Researcher: The target is the ribosomal protein S18 acetylase RimI-like enzyme from Prolixibacter.

Target sequence: MSQIIQCNLTTHSHQLAFIDLLNHYISDDMGGGETLSRSKAEELYEQLNNQPNFRAFFVLYEGEVAGMITTFKNISTFQVRPLINIHDVIVKKNYRNKGLGHKLVGYVLELARNENCCRVNLEVREDNHRAMEVYRDFDFGPTNPRMVFWERILDESEERVKSAATEEDLSND

Starting minibinder: DDFDFDRDGDDIEDAIARVEFALQMLAEFLEYYFNNPGDGVTFEDIQRMADDFLDDVTEFLRLFR

In silico complex, binder last:
Amino acid sequence: MSQIIQCNLTTHSHQLAFIDLLNHYISDDMGGGETLSRSKAEELYEQLNNQPNFRAFFVLYEGEVAGMITTFKNISTFQVRPLINIHDVIVKKNYRNKGLGHKLVGYVLELARNENCCRVNLEVREDNHRAMEVYRDFDFGPTNPRMVFWERILDESEERVKSAATEEDLSND
Amino acid sequence: DDFDFDRDGDDIEDAIARVEFALQMLAEFLEYYFNNPGDGVTFEDIQRMADDFLDDVTEFLRLFR
């Protein structure tokens, strides 16, 4: 009763399904974040269509689009073999607890094996216990020693606003 | 190979799944369009989704030639 279809972001119906699922994730799992406008969605499709290592797959449950998984294929420079990074795993709230997350992750693992990948990577929030249960069932786990995800924010509009406010405030004090 | 008659049931099942997906998307968005006029889904969106459905039907039918 469930099927997987590869997403093609040059097909209009796939574009609409993709953004619908992504906006569901933004609204639900990110605490009511701002959904993507049509113009931002079109920017996203163009960028992703220029990324040959990007792939996405939908899962259908009884003919309805219920979720998707997005991936980026990379190279392990140490193993000199490909790897797949799972970027998003999204299952609509009404379709949870039906094994669809397992179906999506299992599909990518089989894809990676068929493509001679040395591993599949993902990043998961430590408070996302539902996702971690799915990943543990497939023997995902932290590295040893543990690696941490570090980031440096480069949003110039946030930095410009913060820097301008800080400079003005300090000069007035 | 070039021999379509060697295809197994997985190719046919995949083609059926694409047709079903395209039809379901068209039906869902058509219903939204008529129930929410002017709210994000355009008639042009509906037309392009209908074209996607017809393309998938055409590809499905190609498996029988």

Modeller: All structures here are computed, and the effect of each substitution is inferred from those predictions rather than measured.

Researcher: How does E13R/F29Y change binding?

Modeller: It is predicted to boost binding. In the binder's first helix, Tyr29 lies against the target's Leu16 as phenylalanine did, and position 13 has no steady contact before or after. The contacts don't explain the gain or single out either substitution. This variant becomes the parent sequence.

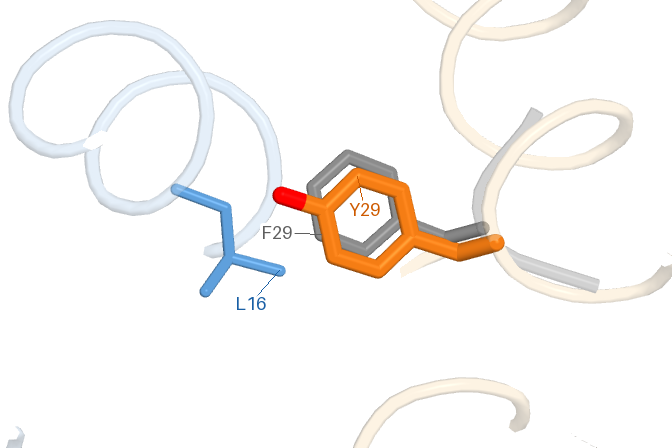
F29Y beside target Leu16, with the old side chain gray, the new one orange and target residues blue. In every panel, a dashed line is a polar contact in that particular model; the text counts only contacts that most of the models share.

Researcher: Is F21L expected to keep, gain or lose binding?

Modeller: Likely to keep it. The binder's Phe21, also in the first helix, sits in a largely hydrophobic patch formed by target Ile5, Ser13, His14, Ala17, Phe58, Leu60 and Val65. Leucine reaches all but Ala17, so an aromatic ring seems optional. Elsewhere, hydrogen bonds form to target Gln3, Asp20 and Val65, and one to His12 disappears. The parent sequence keeps Phe21.

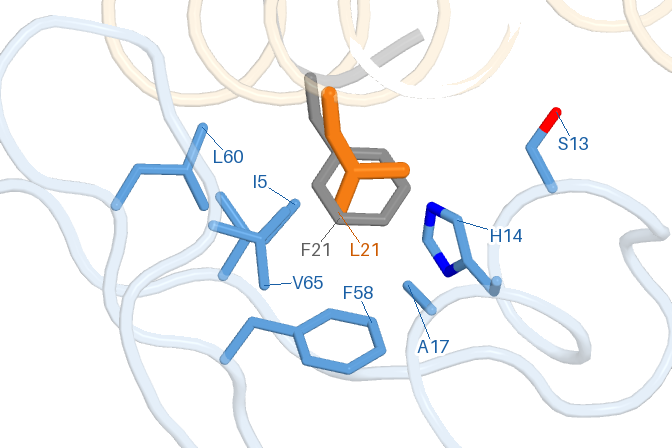
F21L among target Ile5, Ser13, His14, Ala17, Phe58, Leu60 and Val65.

Researcher: Can I order D52N without worrying about losing binding?

Modeller: No, predicted binding drops sharply, and the binder can't be placed reliably. Its Asp52, in the second helix, touches target Thr11 and hydrogen-bonds to the backbone of His12 and Ser13 and to the Ser13 side chain. That is the start of a target helix, where exposed backbone NH groups suit a carboxylate. Asparagine loses the charge and swaps an acceptor for a donor, probably spoiling the arrangement.

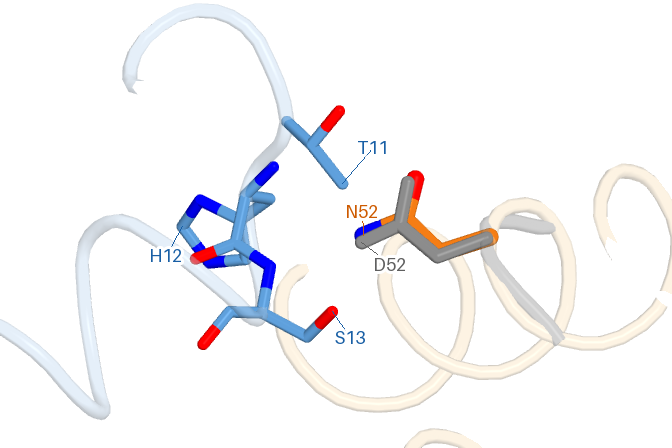
D52N laid onto the parent's pose, near target Thr11, His12 and Ser13.

Researcher: Is binding enhanced by E20S/F21N?

Modeller: No, it is greatly diminished in the prediction, with no dependable binding geometry. The binder's Glu20 has no steady contact to lose, so I suspect the polar Asn21, a poor match for the patch that Phe21 fills.

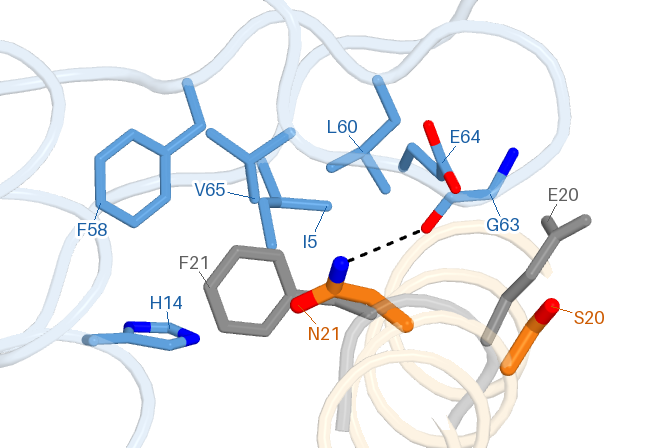
E20S/F21N with target Ile5, His14, Phe58, Leu60 and Val65 among the residues drawn.

Researcher: Sort F21T/R48T into stronger binder, weaker binder or no change.

Modeller: A much weaker binder, as modelled, and its placement is uncertain. Threonine is probably too short and polar to replace the binder's Phe21. The variant also removes Arg48 from the second helix, where it touches and hydrogen-bonds to target His12, so either substitution could contribute.

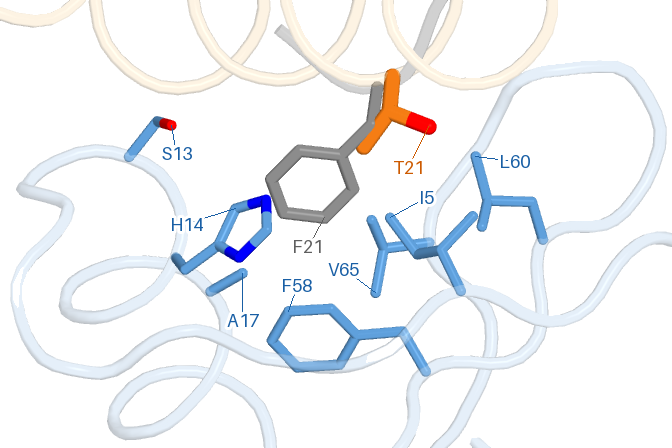
F21T near target Ile5, Ser13, His14, Ala17, Phe58, Leu60 and Val65.

Researcher: Is Y29F/D52E likely to hurt the interaction?

Modeller: Yes, it likely hurts badly, and no convincing complex emerges. Y29F only restores the binder's original residue against target Leu16, which points to D52E. Glutamate keeps the charge, but its extra carbon may carry the carboxylate past target His12 and Ser13.

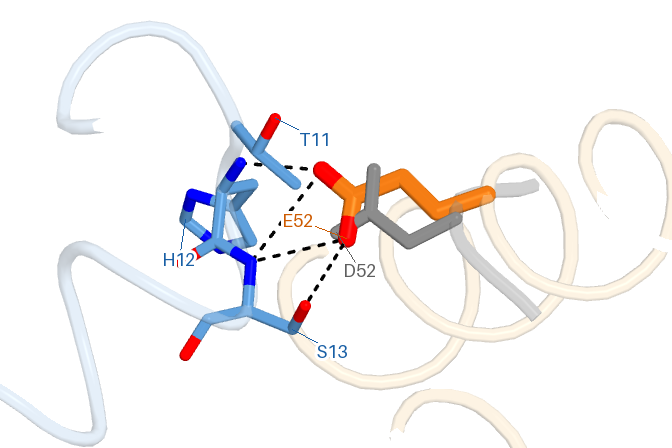
D52E beside target Thr11, His12 and Ser13.

Researcher: What does Y29F/G40A/R48P do to binding?

Modeller: It is predicted to erode it severely, leaving the binder's position unresolved. Proline removes the binder's Arg48 contact with target His12 and may disrupt the second helix. Gly40, in the binder's loop, makes a backbone hydrogen bond to target Arg38, perhaps in a conformation alanine disfavors. Neither effect can be separated from the other or from the reversion at 29.

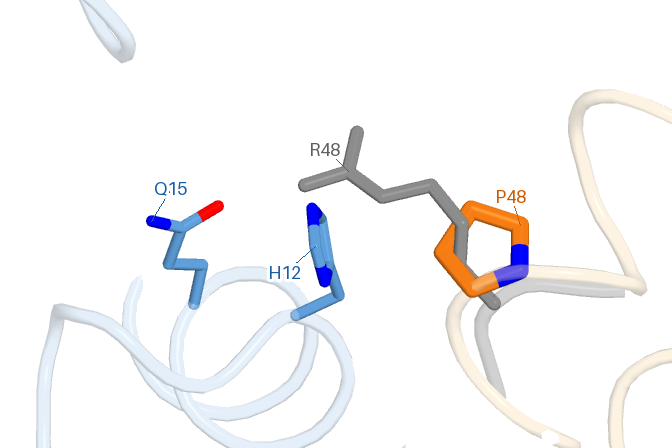
R48P near target His12 and Gln15.

Researcher: Should E20Q/F21G/Q24Y keep, gain or lose binding?

Modeller: Likely to lose a great deal, with no trustworthy arrangement of the two chains. Glycine at binder position 21 leaves the hydrophobic patch unfilled and tends to weaken helices, making it my main suspect. A bulky tyrosine also replaces the binder's Gln24 beside target Glu64, while Glu20 has no steady contact to give up.

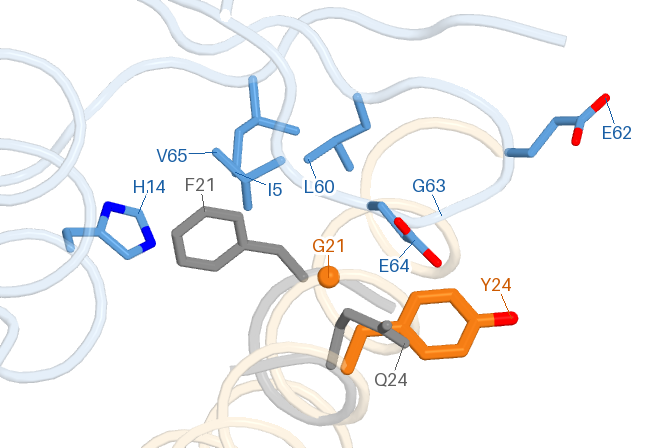
F21G/Q24Y laid onto the parent's pose, with target Ile5, His14, Leu60, Glu64 and Val65 among the residues drawn.

Researcher: Could I order F21L/F43Q without sacrificing binding?

Modeller: Yes, predicted binding holds steady. The binder's Leu21 again covers the patch except for target Ala17, and position 43, in the second helix, makes no lasting contact either way. Binder Arg18 and Gln24 gain hydrogen bonds to the backbone of target Gln6 and Val65, respectively, without a net benefit. The parent sequence still carries only E13R/F29Y.

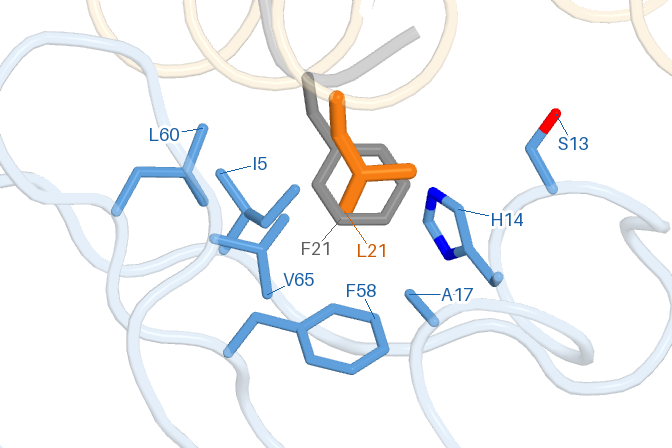
F21L with target Ile5, Ser13, His14, Ala17, Phe58, Leu60 and Val65.

Researcher: Does D14Q enhance binding?

Modeller: Yes, the prediction has it enhanced. Asp14, in the binder's first helix, makes no steady contact, whereas Gln14 hydrogen-bonds to the backbone of Ile4 in a target strand. Glutamine is longer and can donate as well as accept hydrogen bonds, which plausibly lets it reach and pair there. D14Q joins the parent sequence.

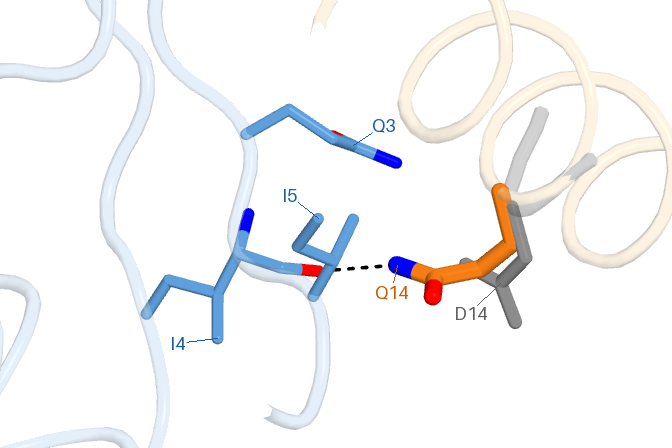
D14Q beside target Gln3, Ile4 and Ile5.

Researcher: Which bin for R18L/F21L/F64L: stronger, weaker or no change?

Modeller: Much weaker, by prediction. The binder's Leu18 touches target Ile5 as arginine did, but Leu21 retains only Val65 from its patch, and the bond from binder Gln14 to target Ile4 goes. Binder position 64 has no steady contact with either residue. Since F21L is tolerated alone, R18L, F64L or the combination probably unsettles the first helix.

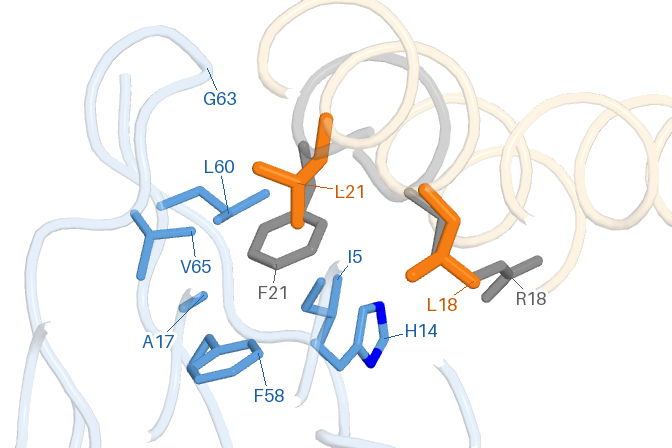
R18L/F21L with target Ile5, His14, Ala17, Phe58, Leu60, Gly63 and Val65.

Researcher: Is E20Q/F21L/R65Q likely to harm the interaction?

Modeller: No, it is expected to help. The binder's Gln20 rests against target Gly63, which glutamate only grazes, and losing the charge may suit a spot flanked by target Glu62 and Glu64. Leu21 holds most of its patch, and the binder's terminal residue 65 has no steady contact in either form. Binder Gln24 gains a hydrogen bond to the target's Val65 backbone, and binder Tyr29 one to target Asp20. Both also appear with F21L alone, which brings no gain, so the credit remains unassigned. All three enter the parent sequence.

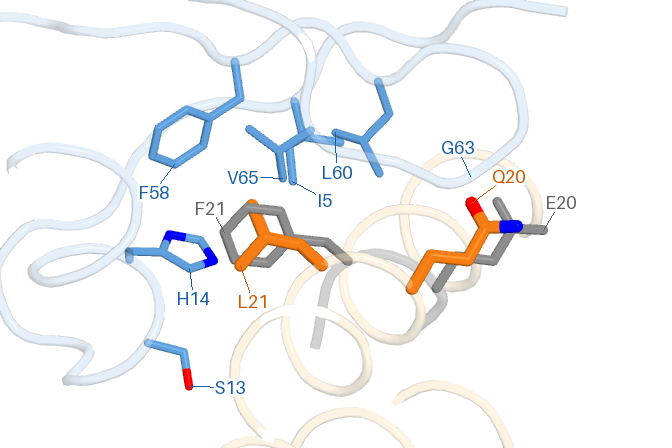
E20Q/F21L with target Ile5, Ser13, His14, Phe58, Leu60, Gly63 and Val65.

Researcher: Briefly, how does R48L/M49I affect binding?

Modeller: It boosts predicted binding. In the binder's second helix, Leu48 keeps arginine's contact with target His12, and Ile49 adds His12 to methionine's contact with target Leu16. Two compact hydrophobic side chains may cover this surface better, though neither is isolated. There are apparent costs: binder Asp45 loses its hydrogen bond to target His12, and binder Glu28 approaches the like-charged target Asp20. The binder's Leu21 also trades target Ile5 and Leu60 for Ala17. The parent sequence takes both substitutions.

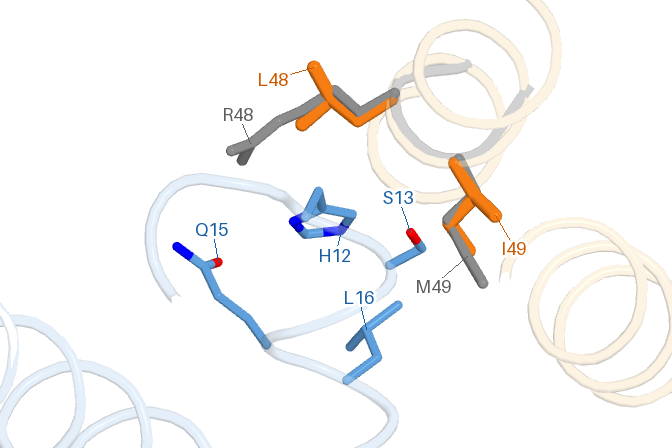
R48L/M49I beside target His12, Ser13, Gln15 and Leu16.

Researcher: Would L21W/G40M keep, gain or lose binding?

Modeller: Likely to lose it by a wide margin, and the binder has no well-defined position. Tryptophan may be too large for the patch around target His14, Phe58 and Val65. Methionine may distort the binder loop where Gly40 bonds to target Arg38. Either could be responsible.

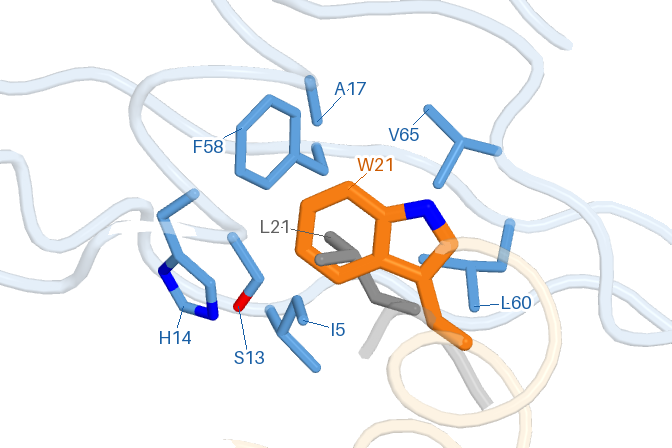
L21W laid onto the parent's pose, among target Ile5, Ser13, His14, Ala17, Phe58, Leu60 and Val65.

Researcher: Can I order R13Y and expect to retain binding?

Modeller: Yes, modelled binding stays about level. Arginine and tyrosine alike only brush target Gln3, so this edge position in the binder's first helix seems to matter little. The parent sequence keeps Arg13.

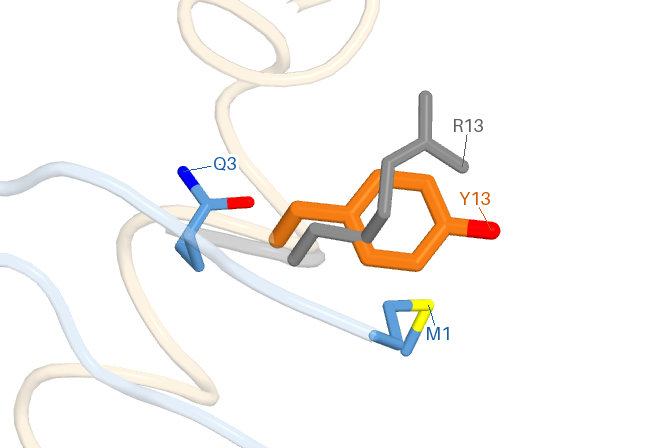
R13Y near target Met1 and Gln3.

Researcher: Is binding enhanced by R18L/V41A/T58E?

Modeller: No, it is predicted to be diminished. The binder's Leu18 maintains the contact with target Ile5, which Leu21 also regains, and binder position 58 stays clear of the interface. Ala41, in the loop, now skims target Arg38, but neighboring Gly40 loses its bond to that residue, and binder Tyr29 loses its bond to target Asp20. Those losses may explain the decline, though I can't pin them on one substitution. The parent sequence is unchanged.

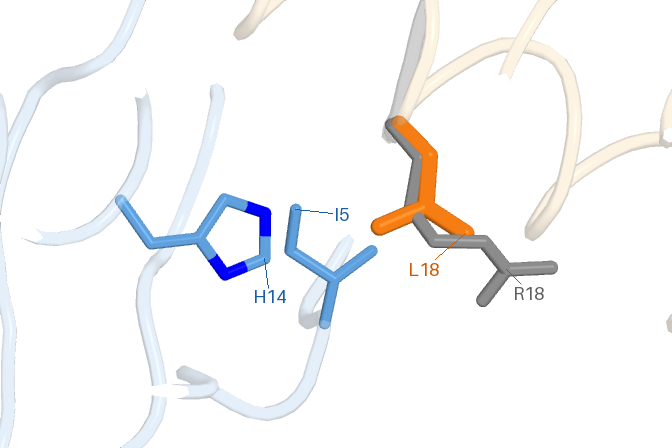
R18L beside target Ile5 and His14.

Researcher: Sort E59A: stronger binder, weaker binder or no change?

Modeller: No change predicted. Neither glutamate nor alanine at this position in the binder's second helix makes steady contact with the target. The parent sequence retains Glu59.

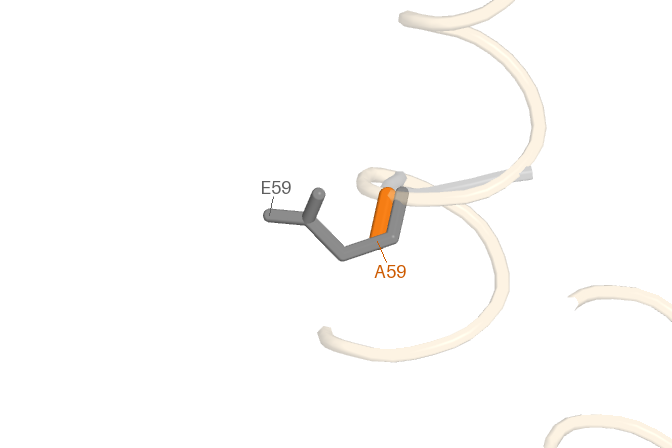
E59A, with no target residue close enough to be drawn.

Researcher: Which design comes out best overall?

Modeller: The one carrying E13R/D14Q/E20Q/F21L/F29Y/R48L/M49I/R65Q. It is predicted to bind far better than the starting design, with a confidently modelled interface.

Final sequence: DDFDFDRDGDDIRQAIARVQLALQMLAEYLEYYFNNPGDGVTFEDIQLIADDFLDDVTEFLRLFQ

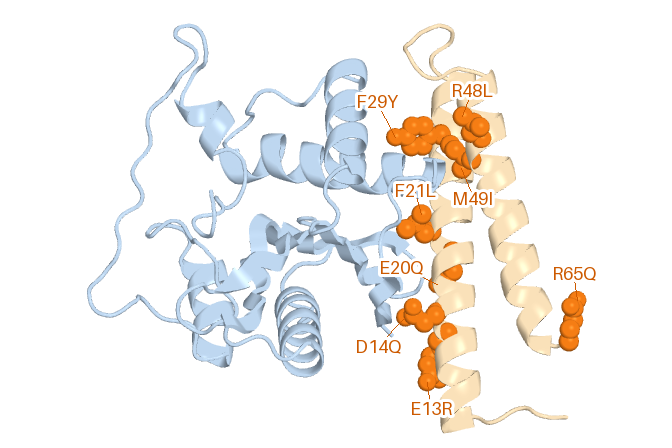
The final complex, with the target pale blue, the binder pale orange and side chains that differ from the start as orange spheres.

Researcher: What does this target want from a binder?

Modeller: The predictions favor two anchors. One is aspartate at binder position 52, hydrogen-bonding to target His12 and Ser13, where both charge and length appear to matter. The other is leucine or phenylalanine at binder position 21, against target His14, Phe58 and Val65.

Around them, the favored binder has hydrophobic Met25, Leu48 and Ile49 covering the target helix that bears His12 and Leu16, and Tyr29 touching target Leu16 while bonding to Asp20. Binder glutamines at 14 and 24 bond to the backbone of target Ile4 and Val65, and another at 20 lies against target Gly63. The binder's Gly40 and Asp45 hold target Arg38 through a backbone hydrogen bond and a salt bridge.

The predictions argue against asparagine or glutamate at binder position 52. They also counsel caution with tiny, polar or oversized residues at 21, proline at 48, and replacing Gly40 or Arg18, although those substitutions appear only in combinations. Binder positions 13 and 59 look more forgiving.